User: The target is a biotin/lipoyl-containing protein from Pseudoramibacter alactolyticus.

Target sequence: MRMGAFRDIPSVILQRHRRCGIAKQFGKEQSMKQINMPKYGATMEEGEVTKWLVKVGDKVEKGDPIAEIESEKLSNTLEALESGTVKELLVEEGGEAKVGDPIMILE

Starting nanobody, numbered sequentially: QVQLQESGGGLVQPGGSLRLSCAASGSISFSNNAGWYRQAPGKQREPVAISFRTGTLTYAEPVKGRFTISRDNAQNKVYLQMNSLKPEDTAVYYCWLNIRRLNIQSWGQGTQVTVSS

Here is the predicted structure of the unmutated complex.
């Protein structure tokens, strides 16, 4: 019975790499990702980006602090939810965004 | 506030093409980020193609080589040319505009794209 762990099936990945020609990194492709204005409180509808802790071109990893966010009742440090390179900041410092709207684009 | 209206959605067979158009009530050229997002049933809204104010174009990986975003500043429109459509492209497509200096983000009401035999 082949019900063991199948985490070690690297040959399929190698075949895709060879047929696709030069991709970025083996098994890794860049994609557009985004970070949205978080909801920190049950009644929060929008937040202010009071400070950006990163800039366009910075590489970030999941968990890295990227912004200071304030609402009427709360302030928090926003951490990256995705890894990537900062492509664009969609809100100026001191600007507001609705909960769920994009505030940063990663690639 | 800028208002956005999409058009050009519809039903199309796999392999077909559609051109989405978005009309804006204000200027979307020069210093604006503009783009297209989509939301498939049961999924979160995701970016598809973005034309940044710098002139850089960025595409989601599943659409690279098949979709092309463009602008017509004189007509105050942004377009999405969608070629080689696949069933997984089925979604509501939203026009999006971001004017960073004014802290404006605007969304259209969406246009349905359905790719089905």
């Amino acid at each position: 019975m082949r019900m063991g762990a199948f985490r070690d099936i690297p040959s399929v990945i190698l075949q895709r790499h060879r047929r696709c020609g030069i991709a970025k990194q083996f098994g890794k492709e860049q994609s557009m990702k985004q970070i949205n204005m978080p909801k920190y409180g049950a009644t929060m509808e929008e937040g202010e980006v009071t400070k950006w802790l990163v800039k366009v071109g910075d590489k970030v990893e999941k968990g890295d602090p990227i912004a200071e966010i304030e609402s009427e009742k709360l302030s928090n440090t926003l951490e990256a939810l995705e890894s990537g390179t900062v492509k664009e900041l969609l809100v100026e410092e001191g600007g507001e965004a609705k909960v769920g709207d994009p505030i940063m684009i990663l690639e | 506030q800028v208002q956005l209206q999409e058009s050009g959605g519809g039903l199309v067979q796999p392999g077909g093409s559609l051109r989405l158009s978005c009309a804006a009530s204000g200027s979307i050229s020069f210093s604006n980020n503009a783009g297209w997002y989509r939301q498939a049933p049961g999924k979160q809204r995701e970016p598809v193609a973005i034309s940044f104010r710098t002139g850089t174009l960025t595409y989601a990986e599943p659409v690279k080589g098949r979709f092309t975003i463009s602008r017509d500043n004189a007509q105050n429109k942004v377009y999405l040319q969608m070629n080689s459509l696949k069933p997984e492209d089925t979604a509501v497509y939203y026009c999006w505009l971001n004017i960073r200096r004014l802290n404006i983000q605007s969304w259209g009401q969406g246009t349905q794209v359905t790719v089905s035999s």

Expert: All structures and shifts in binding discussed here are computed predictions, not measurements.

User: What does p.Phe52Tyr/p.Asn103Arg do to the starting nanobody?

Expert: The modelled interaction gets much weaker. In the starting design, our reference, CDR2's Phe52 rests against target Lys87, Glu88 and Ile105, while CDR3's Asn103 hydrogen-bonds to the target's Glu92 backbone beside Gly95. The candidate has no reliable placement, so either the added hydroxyl or the longer arginine could be responsible.

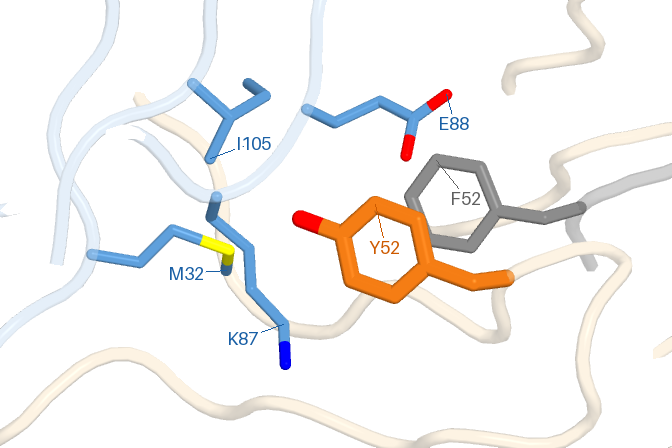
The change p.Phe52Tyr near target Lys87, Glu88 and Ile105, with the old side chain gray, the new one orange and the target blue. Here and below, any dashes link polar atoms that lie close in one sampled model; the description keeps to bonds found in a majority of the models.

User: And p.Ile50Val/p.Thr58Pro?

Expert: This greatly weakens the modelled interaction. Both CDR2 positions still touch target Met32, but the shorter Val50 loses isoleucine's contact with target Ile105. Reduced hydrophobic contact may matter, as may proline's constraint on the backbone.

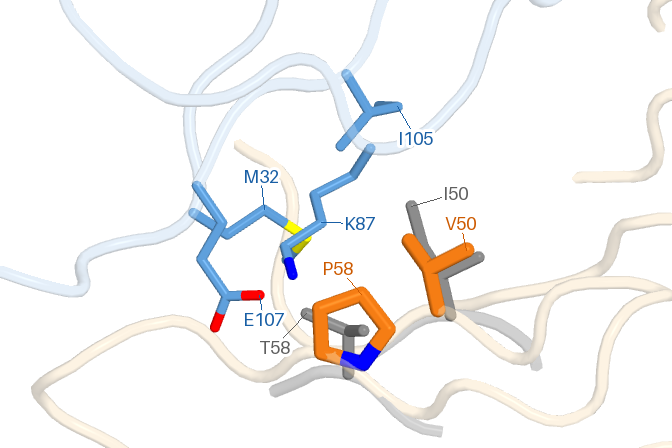
The changes p.Ile50Val/p.Thr58Pro near target Met32, Lys87, Ile105 and Glu107.

User: What about p.Thr56Glu/p.Trp96Phe?

Expert: The predicted interaction is far weaker, with no dependable binding geometry. In the reference, CDR2's Thr56 meets target Lys87, and CDR3's Trp96 covers target Leu90 and Pro102. Glutamate could in principle pair with the lysine, but phenylalanine offers that nonpolar patch a smaller ring.

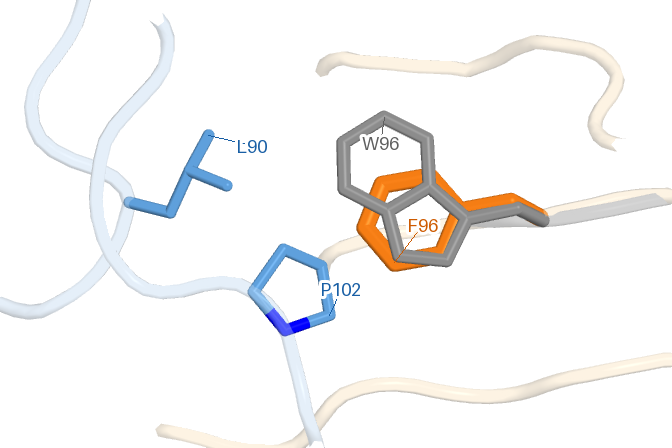
The change p.Trp96Phe, overlaid on the reference pose near target Leu90 and Pro102.

User: How does p.Asn98Tyr/p.Arg100Leu fare?

Expert: Modelled binding becomes much weaker. These CDR3 residues hold the target's backbone in the reference, Asn98 by a hydrogen bond to Leu90 and Arg100 by one to Leu89. Arg100 also forms a salt bridge with target Glu92. The candidate's position is uncertain, but tyrosine is much bulkier than asparagine, and leucine's side chain can make neither polar link.

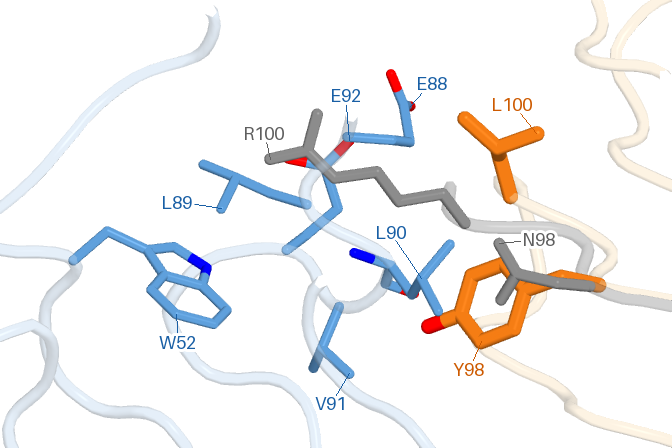
The changes p.Asn98Tyr/p.Arg100Leu, overlaid on the reference pose near target Glu88 through Glu92.

User: What happens with p.Phe52Tyr/p.Thr58Asp?

Expert: The modelled interaction weakens sharply, and no trustworthy complex emerges. Tyr52 again adds a hydroxyl to the ring beside target Ile105. Asp58 replaces a contact with target Met32 by a negative charge near target Glu107, which may be repulsive.

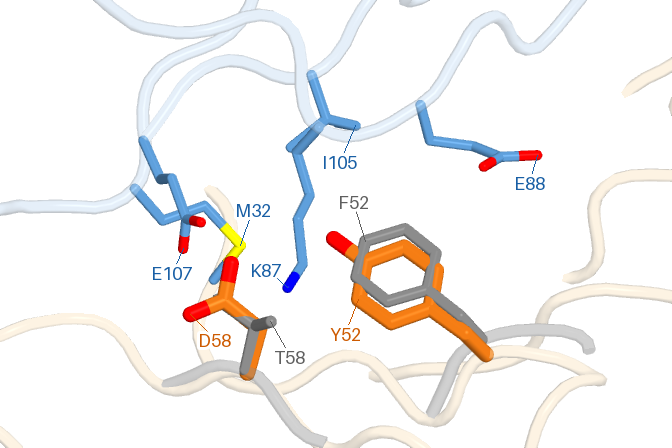
The changes p.Phe52Tyr/p.Thr58Asp, overlaid on the reference pose near target Met32, Lys87, Glu88, Ile105 and Glu107.

User: And p.Thr58Asp/p.Gln105Leu?

Expert: Here too the predicted interaction is much weaker. CDR3's Gln105 lies against target Asp101 and Pro102 in the reference, hydrogen-bonding to the latter's backbone, a bond leucine's side chain cannot make. With the arrangement unresolved, its effect cannot be separated from that of Asp58.

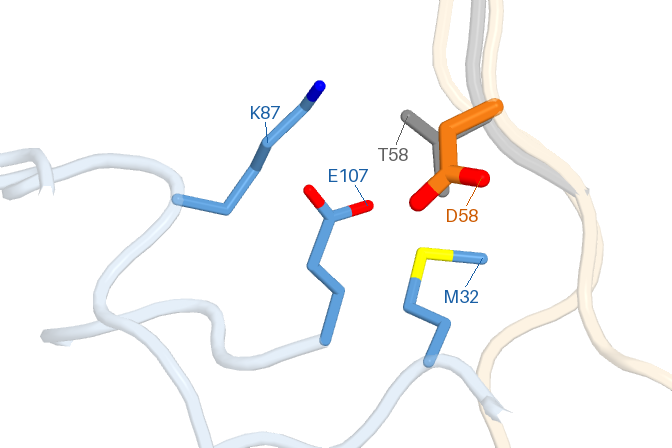
The change p.Thr58Asp, overlaid on the reference pose near target Met32, Lys87 and Glu107.

User: What comes of p.Arg53Tyr/p.Asn98Pro?

Expert: A far weaker modelled interaction, without a credible placement. CDR2's Arg53 only grazes target Glu88 in the reference, though tyrosine removes a complementary charge. Proline at 98 lacks asparagine's amide for bonding to target Leu90 and could also distort CDR3.

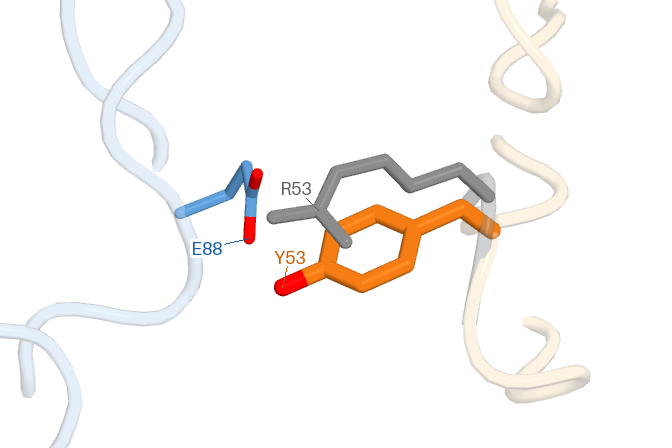
The change p.Arg53Tyr, overlaid on the reference pose near target Glu88.

User: What about p.Arg53Val/p.Arg100Asn?

Expert: Predicted binding weakens greatly. Val53 makes no lasting contact. Asn100 keeps the bond to the target's Leu89 backbone and adds one to Glu88, but loses the Glu92 salt bridge and touches less of the surface. Binder Lys64 gains a contact with target Gln30. Removing both positive charges beside these glutamates may outweigh the gains.

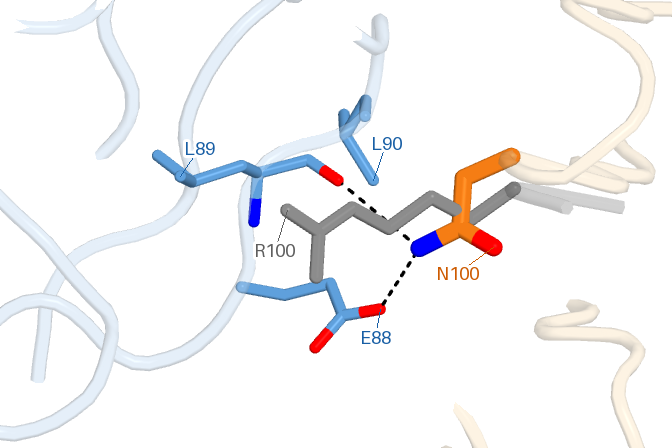
The change p.Arg100Asn near target Glu88, Leu89 and Leu90, with the old binder overlaid on the new pose.

User: How about p.Phe52Arg/p.Tyr59Phe?

Expert: The modelled interaction is much weaker, and its geometry is uncertain. CDR2's Tyr59 only brushes target Met32 in the reference, so position 52 is the likelier cause. Arginine there trades a flat nonpolar ring for a charge beside target Ile105 and Lys87.

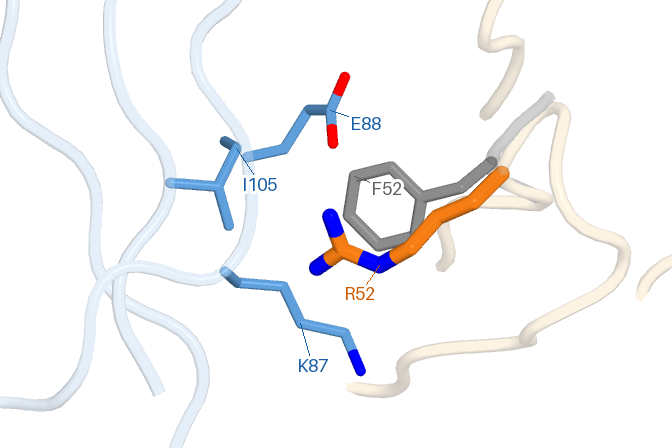
The change p.Phe52Arg, overlaid on the reference pose near target Lys87, Glu88 and Ile105.

User: What does p.Ala34Val/p.Thr58Ser do?

Expert: The modelled interaction gets much stronger, making this the new reference. Where Thr58 leaned on target Met32, Ser58 hydrogen-bonds to target Glu107. Losing the methyl group may let the hydroxyl turn toward that acid. Binder position 34, in CDR1, has no steady contact before or after, but valine could help indirectly, so serine cannot take sole credit. The gain comes despite Arg100 losing its salt bridge to target Glu92.

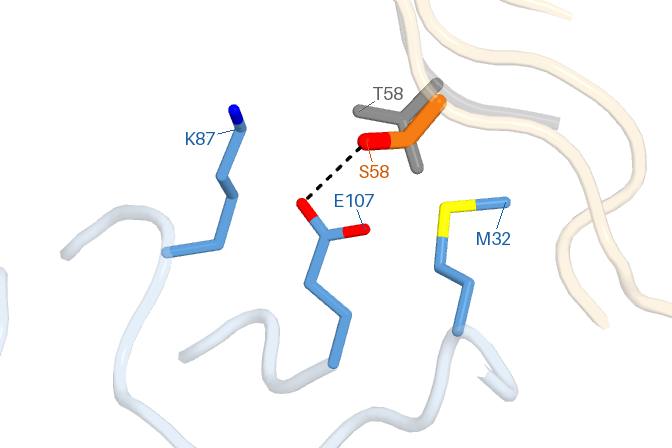
The change p.Thr58Ser near target Met32, Lys87 and Glu107.

User: From there, what about p.Ser58Trp/p.Asn98Met?

Expert: The predicted interaction becomes far weaker, with no reliable fit. Tryptophan puts a large ring where serine bonds to target Glu107, and methionine cannot reproduce asparagine's side-chain bonding near target Leu90. Both sites may prefer compact polar groups.

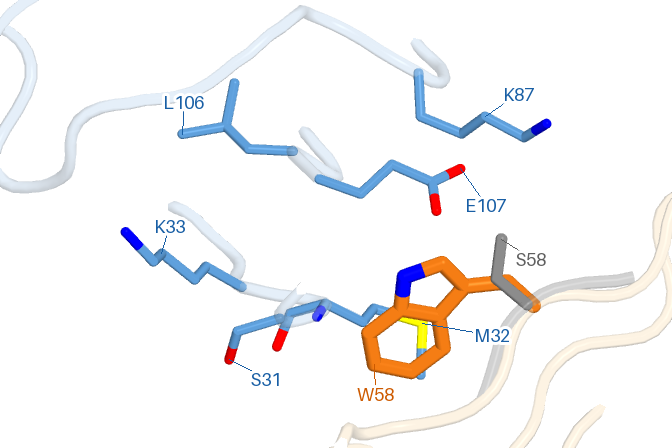
The change p.Ser58Trp, overlaid on the reference pose near target Met32, Lys87 and Glu107.

User: And p.Phe52Ile/p.Arg100Lys?

Expert: Modelled binding gets weaker. Ile52 still meets target Lys87 and Glu88 but no longer reaches Ile105. Lys100 keeps the target's Leu89 backbone bond and gains a salt bridge to Glu88, while losing contact with Leu90. Elsewhere, binder Arg45 pairs with target Asp101 and Ser58 touches target Met32, but Thr56 loses a hydrogen bond to target Lys87. The lost contacts apparently count for more than the new ones.

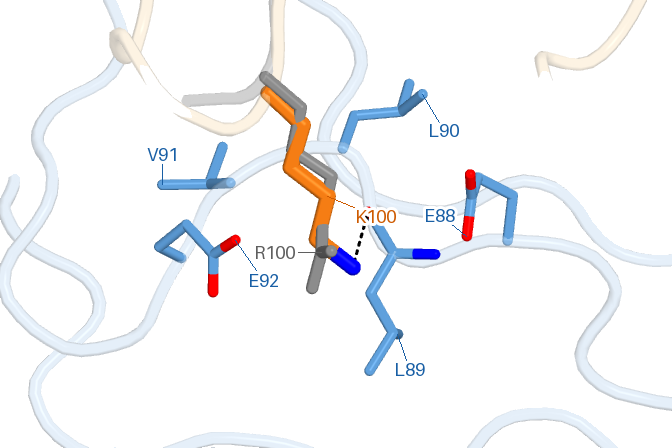
The change p.Arg100Lys near target Glu88 through Glu92.

User: What happens with p.Phe30Ser/p.Asn103Ser?

Expert: This strengthens the modelled interaction and becomes the reference, carrying Val34 and Ser58 along. Asn103 only skims the target in the previous reference, whereas the smaller Ser103 sits against target Val91 and hydrogen-bonds to the Glu92 backbone. Arg100 now forms salt bridges with target Glu88 and Glu92, and Arg45 with target Asp101. CDR3 may be seating better, though an indirect effect from CDR1's position 30, which has no steady contact either way, remains possible.

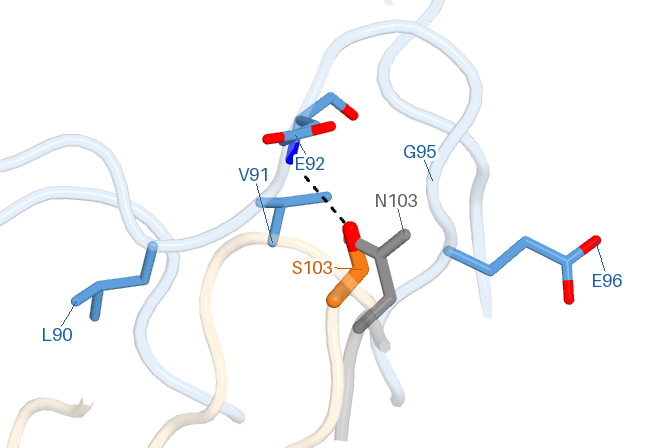
The change p.Asn103Ser near target Leu90, Val91, Glu92, Gly95 and Glu96.

User: How does p.Arg100Leu/p.Arg101His compare?

Expert: The modelled interaction is essentially unchanged, so the reference stays. Leu100 gives up the salt bridges and backbone bond but lies along target Leu90, Val91 and Glu92. Its CDR3 neighbour at 101 only grazes Glu92 either way, and binder Tyr37 gains contact with target Pro102. Nonpolar contact may offset the lost polar links. This also casts suspicion on Tyr98 in the earlier Leu100 candidate, although that had a different background.

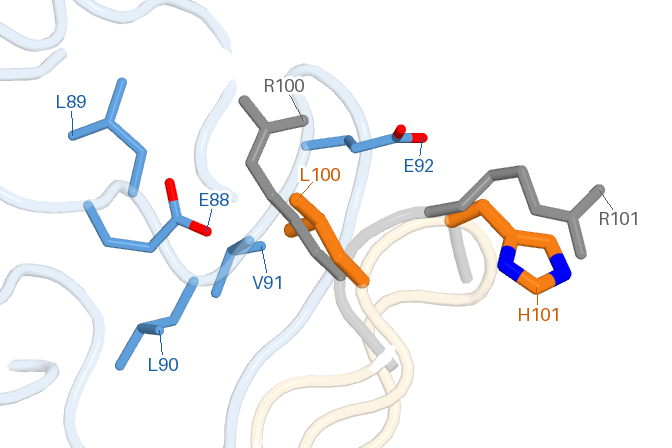
The changes p.Arg100Leu/p.Arg101His near target Glu88 through Glu92.

User: What about p.Ile50Pro/p.Ser58Lys?

Expert: Predicted binding is much weaker, and the candidate cannot be placed with confidence. Proline is unlikely to span target Met32 and Ile105 as Ile50 does. Lysine might complement target Glu107, but is much longer than the serine bonded there.

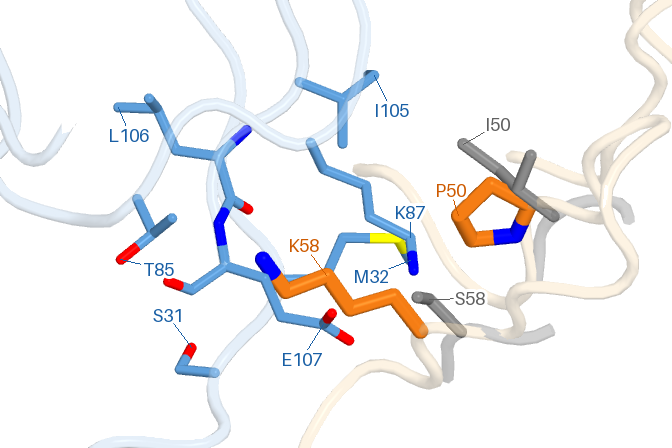
The changes p.Ile50Pro/p.Ser58Lys, overlaid on the reference pose near target Met32, Ile105 and Glu107.

User: And p.Ile50Pro/p.Asn98His?

Expert: The modelled interaction weakens greatly, leaving no dependable pose. Pro50 again removes the side chain that meets target Met32 and Ile105. Histidine can hydrogen-bond, but its ring may not fit where Asn98 meets the target's Leu90 backbone. Either could explain the loss.

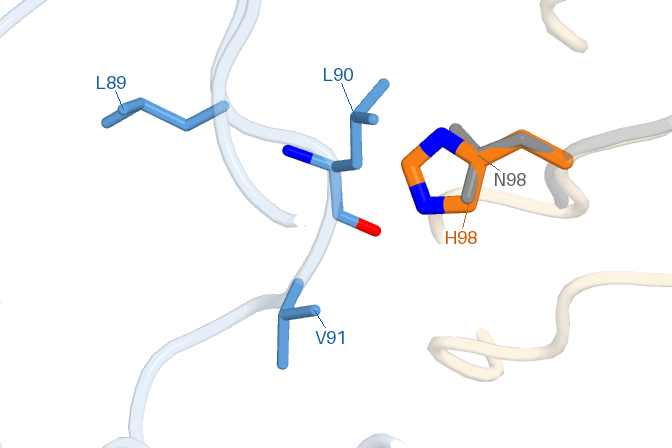
The change p.Asn98His, overlaid on the reference pose near target Leu89, Leu90 and Val91.

User: Which design comes out best overall?

Expert: The one carrying p.Phe30Ser/p.Ala34Val/p.Thr58Ser/p.Asn103Ser. Its interface is confidently predicted, and its modelled interaction is much stronger than at the start.

Final sequence: QVQLQESGGGLVQPGGSLRLSCAASGSISSSNNVGWYRQAPGKQREPVAISFRTGTLSYAEPVKGRFTISRDNAQNKVYLQMNSLKPEDTAVYYCWLNIRRLSIQSWGQGTQVTVSS

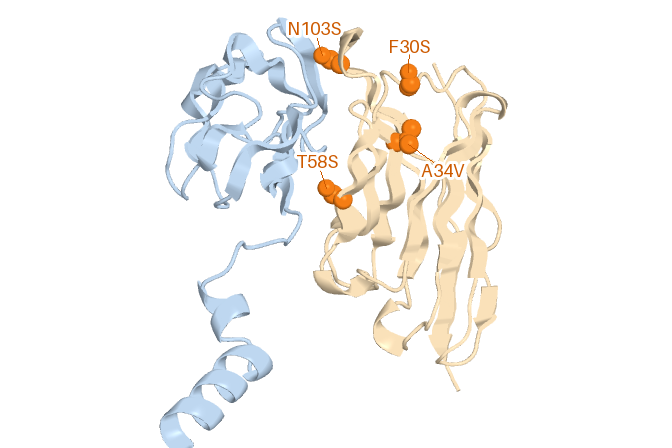
The final complex, with the target pale blue, the binder pale orange and side chains differing from the start as orange spheres.

User: What does this target want from a binder?

Expert: The predictions favor hydrophobic cover for its nonpolar patches: binder Ile50 and Phe52 around target Ile105, Ile50 and Pro47 against Met32, and Trp96 and Trp107 at Pro102. They also favor precise hydrogen bonds, from binder Asn98, Ser103 and Gln105 to the target backbone at Leu90, Glu92 and Pro102, and from Ser58 to target Glu107. Framework Tyr37 adds one to target Gln34.

Positive side chains suit the target's acidic residues, with binder Arg45 at Asp101 and Arg53 and Arg100 at Glu88, although position 100 also tolerates leucine in one candidate.

The predictions argue against shortening Ile50, replacing Phe52 or Asn98, putting bulk or charge at 58, and introducing proline at these contact sites. Because every candidate combines changes, these preferences for individual positions remain inferences.